Our target was EPN81_02375, a UPF0102 family protein from the Patescibacteria group, or possibly one domain of it. The binder, a nanobody, sat at a site formed by a helix, a neighboring strand and the target's C-terminal tail. Every structure and outcome here was predicted by computation, and none was checked at the bench.

The target sequence: MDDRRRFGNAGEQLAAEFLQSQGLRVIERQYKKTFGEIDLICQDGDEVVFVEVKSRSTFAFGYPEDSVTPQKIRHILRVAQGYLLETKQAHLPWRIDVLAIEFQEAPPKITHIKNIDIPERFW

The starting nanobody, numbered sequentially rather than by an antibody scheme: EVQLVESGGGLVQPGGSLRLSCTTSTSISSFLLMGWYRQAPGKQRELVASIFTNGRTYYADSMKGRFTISRDNARNTVFLEMNNLTTEDTAVYYCNARNFLVDDDEDEYWGQGTQVTVSS

Modelled complex:
């Protein structure tokens, strides 16, 4: 994890380029707090977008390939709350997106899942 | 410290409507998630509805279509509009706020509750 964040891995670079091509502005990369991290933070108009980037080769057994674990969602929510308060953007719309990258494709295939569902346990 | 104050409860006839309000002592934007719970006599407290700061909502199955949660950041207030009430909706309704920046066991705040009574 730290290696990817410090050196800007190929997956995160592809994700950033894809999101920019879709009209989003990349604000932060590998935004880390002691209690969690977010791969990319973007702006889509006045909406703040928290992006999880994952490889489909990391598919967890028994789960949909593009799903994010509840534990990861909790960490994203914690970091998102901190970010929105620190930047005084808590009044703005926000969402969580997932970008799944299949590196075994040529060129790599990107699936963008906008505004993912929040697991029932967090409500 | 953080205080949540509910209002708008009372006595209403079956089929009637009520609007509950919850006002916080701090900006409601400080809580990523706020919601309403209820507890009827002899029953456990149950979730009614929740809302994130971005307007995304969740409703317990039995409340869908009858209840609407909303938030007004300018008034530091979360609302619960309850329609087509039945006697089974009689309960104390509690406001809840969640702060994800603290540990899980310390991440919830509760109001004192407001009584809703549905009877003919």

The target's helix presented Arg74, Leu77, Arg78 and Gln81, mainly to the binder's CDR3. CDR2 lay against Trp94 on the strand and the tail from Asn115 to Trp123, while CDR1 reached Gln81 and Ala90. Each variant was built on the baseline, the best design up to that point, and compared with it.

## Variant 1: positions 53 and 57

With Thr53→Tyr + Thr57→Met in CDR2, predicted affinity fell sharply. The binder's Thr53 had hydrogen-bonded to the target's Trp94, while Thr57 only grazed Trp123. The variant could not be placed reliably, so its contacts were unknown. A tyrosine ring may have been too bulky beside Trp94, though either replacement could have been responsible.

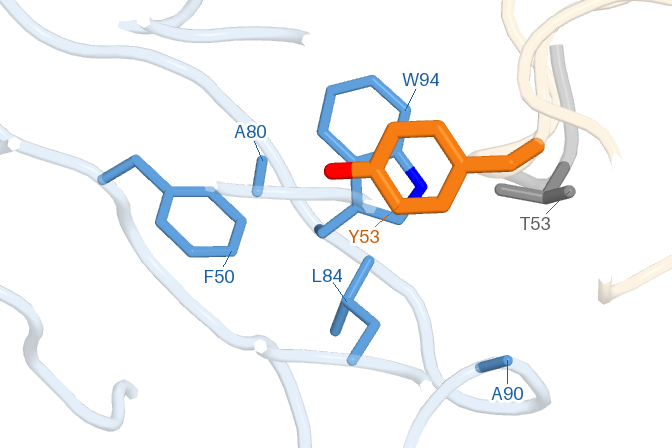
Thr53→Tyr laid onto the earlier pose near Leu84, Ala90 and Trp94, with the old side chain gray, the new one orange and target residues blue. Here and below, any dashes link polar atoms that lie close in one sampled model; only those that persist from model to model count as bonds in the text.

## Variant 2: positions 32 and 99

Leu32→His + Asn99→His brought a large fall in predicted affinity. In CDR1, Leu32 had packed against the target's Leu77, Gln81 and Trp94, and histidine kept only Gln81. In CDR3, His99 gave up the hydrogen bond from Asn99 to Gln81, and the backbone of neighboring Phe100 let go of Arg78 and Gln81. The binder's Leu101 and Asp104 formed new links to Arg78, but these apparently could not make up for the lost hydrophobic packing and hydrogen bonding.

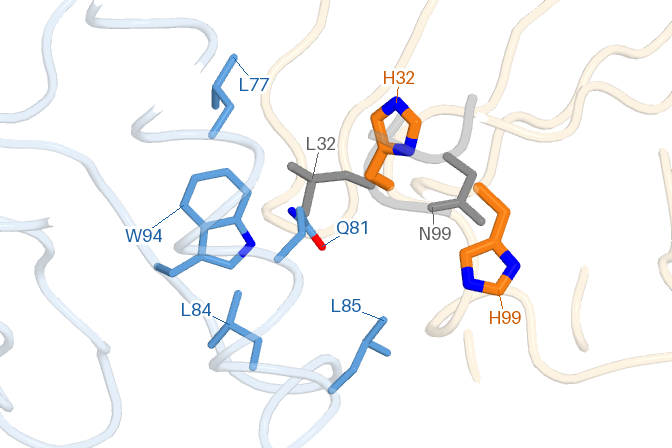
Leu32→His + Asn99→His, with the target's Leu77, Gln81 and Trp94.

## Variant 3: positions 30 and 56

Predicted affinity dropped steeply for Ser30→Asn + Arg56→Ile. The binder's Arg56, in CDR2, had hydrogen-bonded to the target's Asn115 and Ile116, formed a salt bridge with Asp117 and lain against Trp123. Isoleucine can supply none of those polar interactions. The nanobody adopted a different pose, with Ile56 against the target's Pro108, and position 30 in CDR1 lost its backbone hydrogen bond to Gln81.

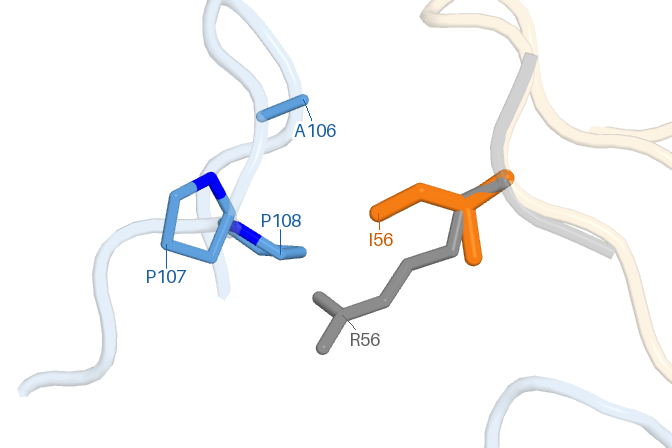
Arg56→Ile, with the old binder laid onto the new pose beside the target's Ala106, Pro107 and Pro108.

## Variant 4: position 57

Thr57→Pro raised predicted affinity, and the variant became the baseline. This CDR2 position only brushed the target's Trp123, before and after, so its own contacts did not explain the gain. Farther away, the backbone of the binder's Leu101 acquired a hydrogen bond to Arg78. Proline restricts the backbone and may have steadied CDR2 in a useful shape.

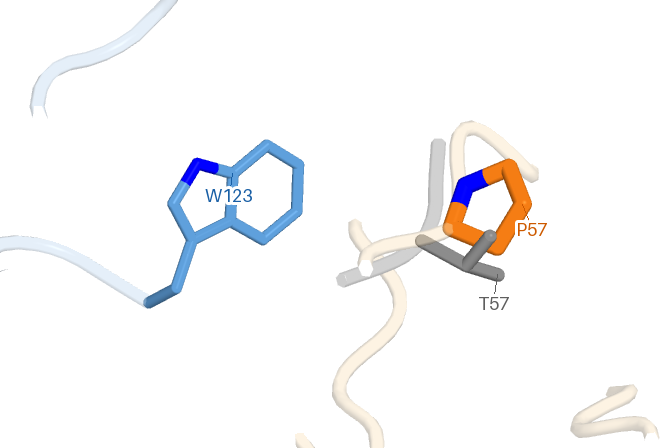
Thr57→Pro beside the target's Trp123.

## Variant 5: positions 101 and 104

In CDR3, Leu101→Arg + Asp104→Trp sent predicted affinity far down. Leu101 had rested on the target's Phe35, Gln81 and Gly82, with its backbone bonded to Arg78, whereas arginine hardly reached Arg78 and Gln81. Asp104 had formed a salt bridge with Arg74, and tryptophan found no lasting partner. Adding a positive charge and removing a negative one probably suited this arginine-bearing helix poorly.

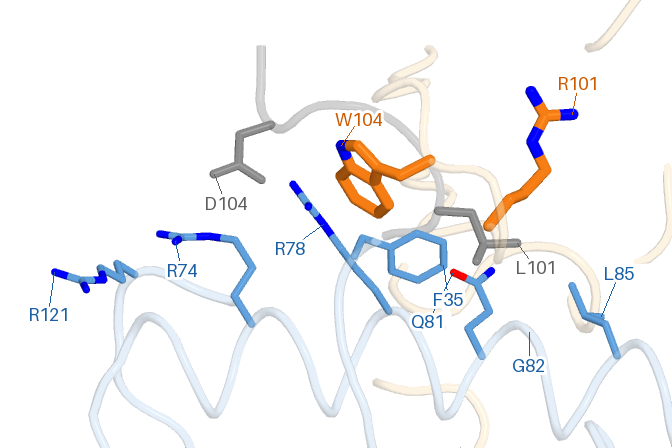
Leu101→Arg + Asp104→Trp, with the target's Phe35, Arg74, Arg78, Gln81 and Gly82.

## Variant 6: positions 52 and 58

Exchanging aromatic rings in CDR2, Phe52→Trp + Tyr58→His, lowered predicted affinity greatly. Trp52 met the same hydrophobic target residues as phenylalanine: Leu77, Trp94, Ile118 and Trp123. His58 still lay against Glu120 and Trp123 but lacked the tyrosine's hydrogen bond to Glu120. The binder's unchanged Arg56 also lost its salt bridge to Asp117 and its packing on Trp123, which suggested that ring size and reach here affected the neighbors too.

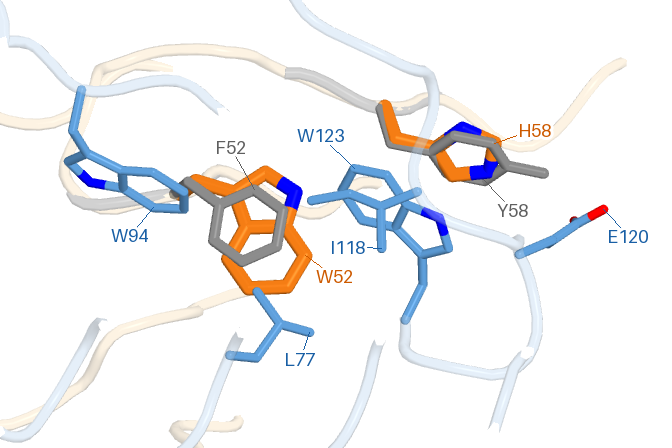
Phe52→Trp + Tyr58→His among the target's Leu77, Trp94, Ile118, Glu120 and Trp123.

## Variant 7: positions 54 and 100

For Asn54→Arg + Phe100→Glu, predicted affinity fell a long way. Asn54, in CDR2, had packed against the target's Pro93 and Trp94 and hydrogen-bonded to the Trp94 backbone. Phe100, in CDR3, had covered Arg74, Leu77 and Arg78. No trustworthy pose emerged. Glutamate might seem a natural partner for arginines, but it would put a charge against Leu77, and a long arginine may have fitted badly at position 54.

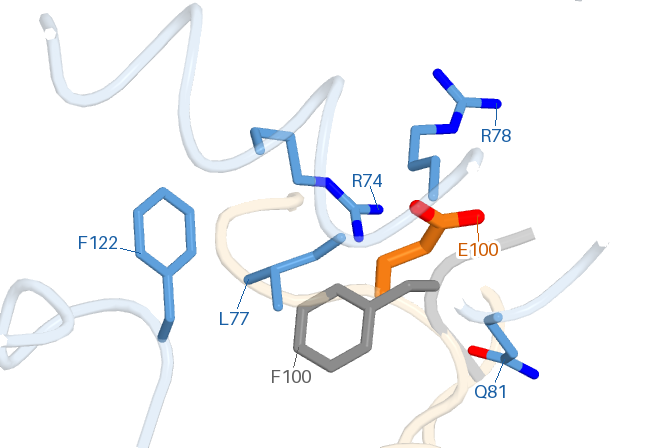
Phe100→Glu laid onto the earlier pose, with the target's Arg74, Leu77, Arg78, Gln81 and Phe122.

## Variant 8: position 50

Ser50→Val, alone in CDR2, caused a steep fall in predicted affinity. Both side chains packed against the target's Trp123, and the losses appeared elsewhere: the binder's Leu32 and Phe52 came away from Leu77, and the Ser30 backbone from Gln81. The branched valine may have needed more room than was available, shifting the binder off the helix.

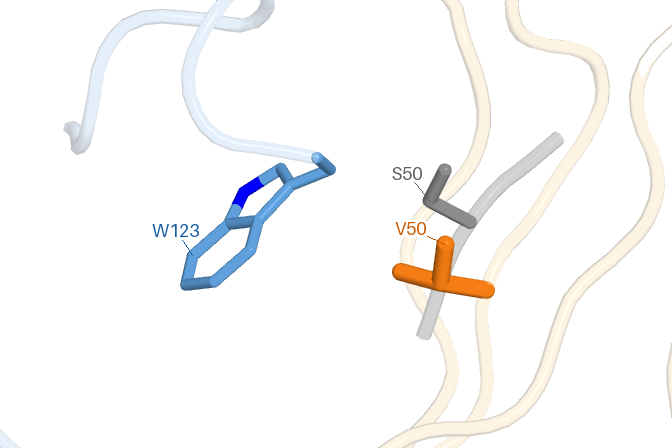
Ser50→Val next to the target's Trp123.

## Variant 9: position 53

Predicted affinity plunged with Thr53→Asp. In the baseline, this CDR2 threonine hydrogen-bonded to the target's Trp94 and the backbone of Ala90; with aspartate, the complex could not be modelled with confidence. A charge may have been costly in these largely nonpolar surroundings. Together with the earlier tyrosine, this pointed to a preference for a small, neutral hydrogen-bonding residue.

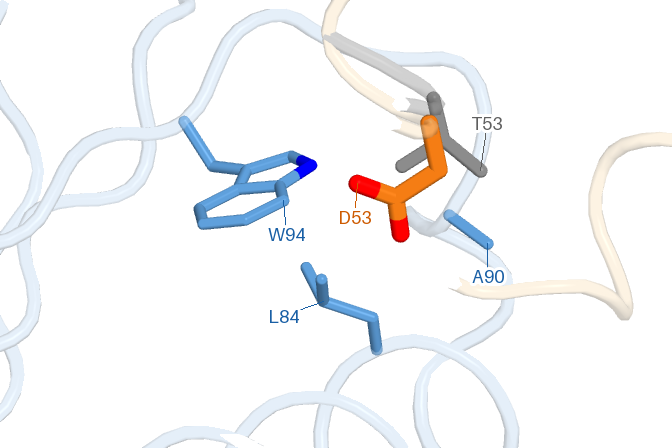
Thr53→Asp laid onto the earlier pose, near the target's Leu84, Ala90 and Trp94.

## Variant 10: positions 29 and 105

Predicted affinity rose with Ser29→Leu + Asp105→Glu, and both were carried forward. In CDR1, Ser29 had only skimmed the target's Leu85 and Ala90, whereas the longer, nonpolar leucine settled against Ala90 and His91. Position 105, in CDR3, had no persistent contact in either form, and the backbone of the binder's Val102 lost a hydrogen bond to Arg74. The added packing was the likelier source of the gain, though leucine was not tried alone.

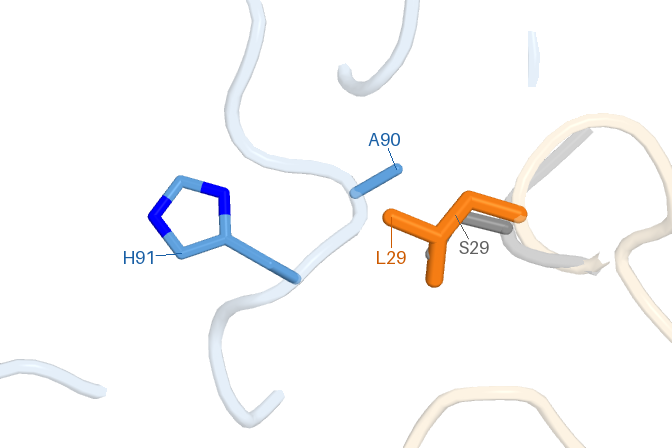
Ser29→Leu with the target's Ala90 and His91.

## Variant 11: positions 56 and 102

Arg56→Gly + Val102→Pro cut predicted affinity heavily and left no dependable pose. Glycine removed the side chain that had tied CDR2 to the target's Asn115, Ile116, Asp117 and Trp123. Val102 had made only glancing contact with Arg74 and Arg78, although proline could have reshaped CDR3. As with isoleucine earlier, losing the arginine was a plausible cause, but not an isolated one.

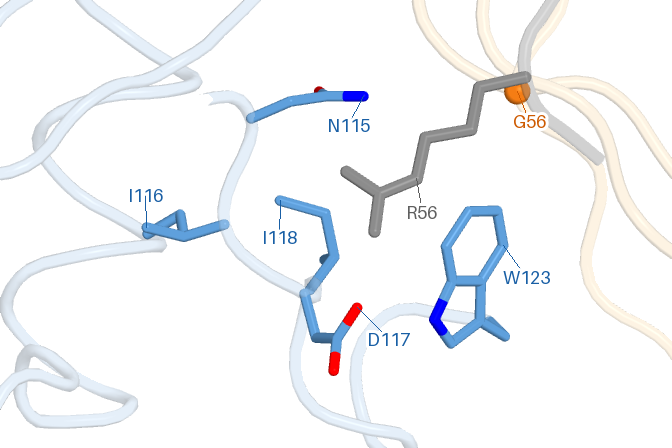
Arg56→Gly, with the target's Asn115, Ile116, Asp117 and Trp123.

## Variant 12: positions 30 and 33

Ser30→Asn + Leu33→Ala, both in CDR1, gave a rise in predicted affinity and a new baseline. Asn30 kept the backbone hydrogen bond to the target's Gln81. Leu33 had packed against Trp123, while alanine only brushed it and Phe122. Nearby, the binder's Leu47 switched from Trp123 to Glu120, Arg98 moved a hydrogen bond from the Phe122 backbone to that of Arg121, and the Phe100 backbone bonded to Arg74.

The smaller residue may have let the target's tail settle differently, though the credit could not be divided. Since Asn30 was tolerated here, Ile56 became the stronger suspect in variant 3.

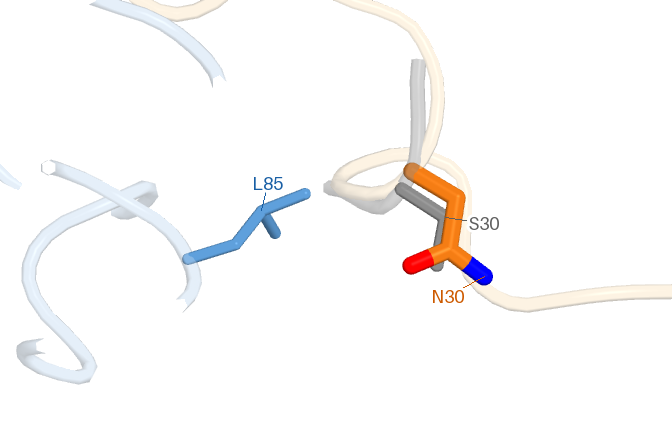
Ser30→Asn near the target's Leu85.

## Variant 13: positions 32 and 101

A large drop in predicted affinity followed Leu32→Pro + Leu101→Ile. Like histidine before it, Pro32 retained the target's Gln81 but lost Leu77 and Trp94. Ile101 also engaged only Gln81, giving up Arg78 and Gly82, and the binder's Phe100 came off Arg74. Both new residues were nonpolar, so the leucines' shape and reach seemed to matter beyond simple hydrophobicity.

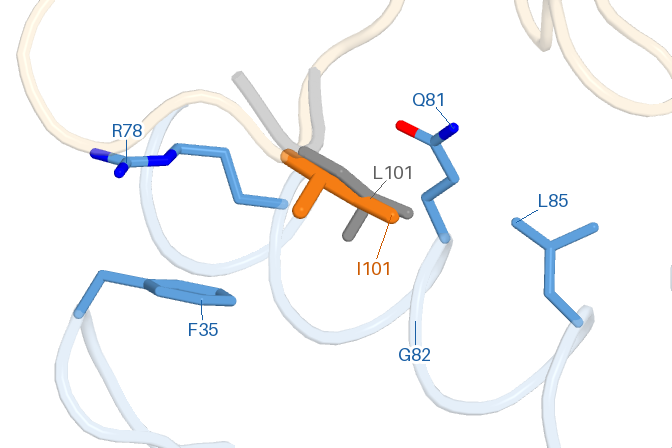
Leu101→Ile, with the target's Phe35, Arg78, Gln81 and Gly82.

## Variant 14: positions 29 and 56

With Leu29→Gly + Arg56→Lys, predicted affinity ended far lower. Glycine surrendered the packing against the target's Ala90 and His91. Lysine kept the positive charge but made only fleeting contact from Asn115 to Asp117 and with Trp123. Arginine's flat guanidinium group can donate hydrogen bonds in several directions while lying against a ring, which probably explained why lysine did not reproduce its contacts.

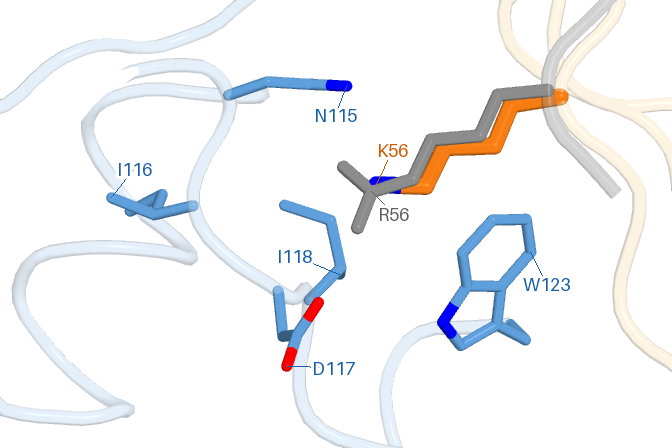
Arg56→Lys, with the target's Asn115, Ile116, Asp117 and Trp123.

## Variant 15: positions 58 and 100

Tyr58→Phe + Phe100→Gln lowered predicted affinity, though less severely than the earlier falls. Phe58 preserved the packing on the target's Glu120 and Trp123 but, without a hydroxyl, could not hydrogen-bond to Glu120. Phe100 had spanned Arg74, Leu77, Arg78 and Phe122, with its backbone bonded to Arg74 and Gln81; glutamine kept only packing on Arg78. Either loss could have contributed.

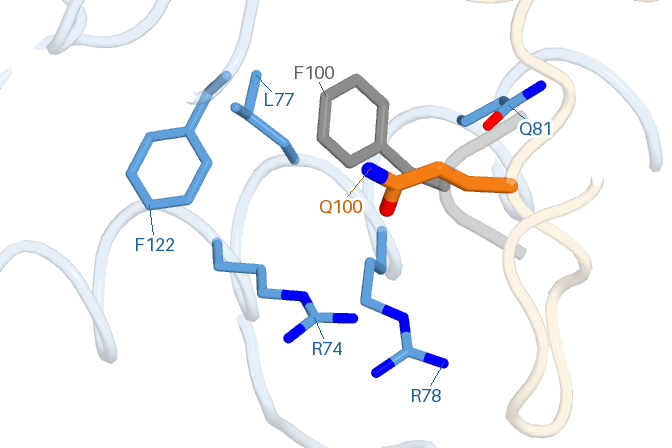
Phe100→Gln, with the target's Arg74, Leu77, Arg78, Gln81 and Phe122.

## What the target wanted

The best design was variant 12, carrying Ser29→Leu + Ser30→Asn + Leu33→Ala + Thr57→Pro + Asp105→Glu. Its interface was modelled with confidence, and its predicted affinity was far above that of the starting nanobody.

Its sequence: EVQLVESGGGLVQPGGSLRLSCTTSTSILNFLAMGWYRQAPGKQRELVASIFTNGRPYYADSMKGRFTISRDNARNTVFLEMNNLTTEDTAVYYCNARNFLVDDEEDEYWGQGTQVTVSS

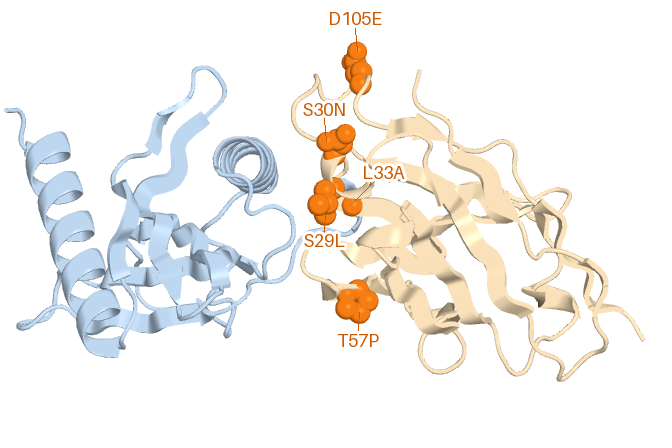
The whole final complex, with the target pale blue, the binder pale orange and side chains that differ from the start as orange spheres.

The predictions favored keeping the central contacts and adjusting their margins, with the caution that most replacements came in pairs. Along the target's helix, that meant leucines at binder positions 32 and 101, an aromatic Phe100 over Leu77 and the arginines, Asn99 to hydrogen-bond with Gln81, and acidic Asp104 and Asp107 facing Arg74. At Trp94, they favored Phe52 flanked by the small, neutral, polar Thr53 and Asn54.

Against the target's tail, the preferred binder residues were Arg56 for Asn115 through Asp117, Tyr58 with its hydroxyl for Glu120, and a small Ser50 beside Trp123, while Tyr37 and Arg98 held the tail's backbone. The gains came with proline at 57 and with pairs that included leucine at 29 and alanine at 33.

The predictions argued against charge or bulk at position 53, branching at 50, polar residues at 100, a positive charge facing the helix, and giving up Arg56. Even changes that looked conservative, such as serine to valine, could bring a large fall in predicted affinity.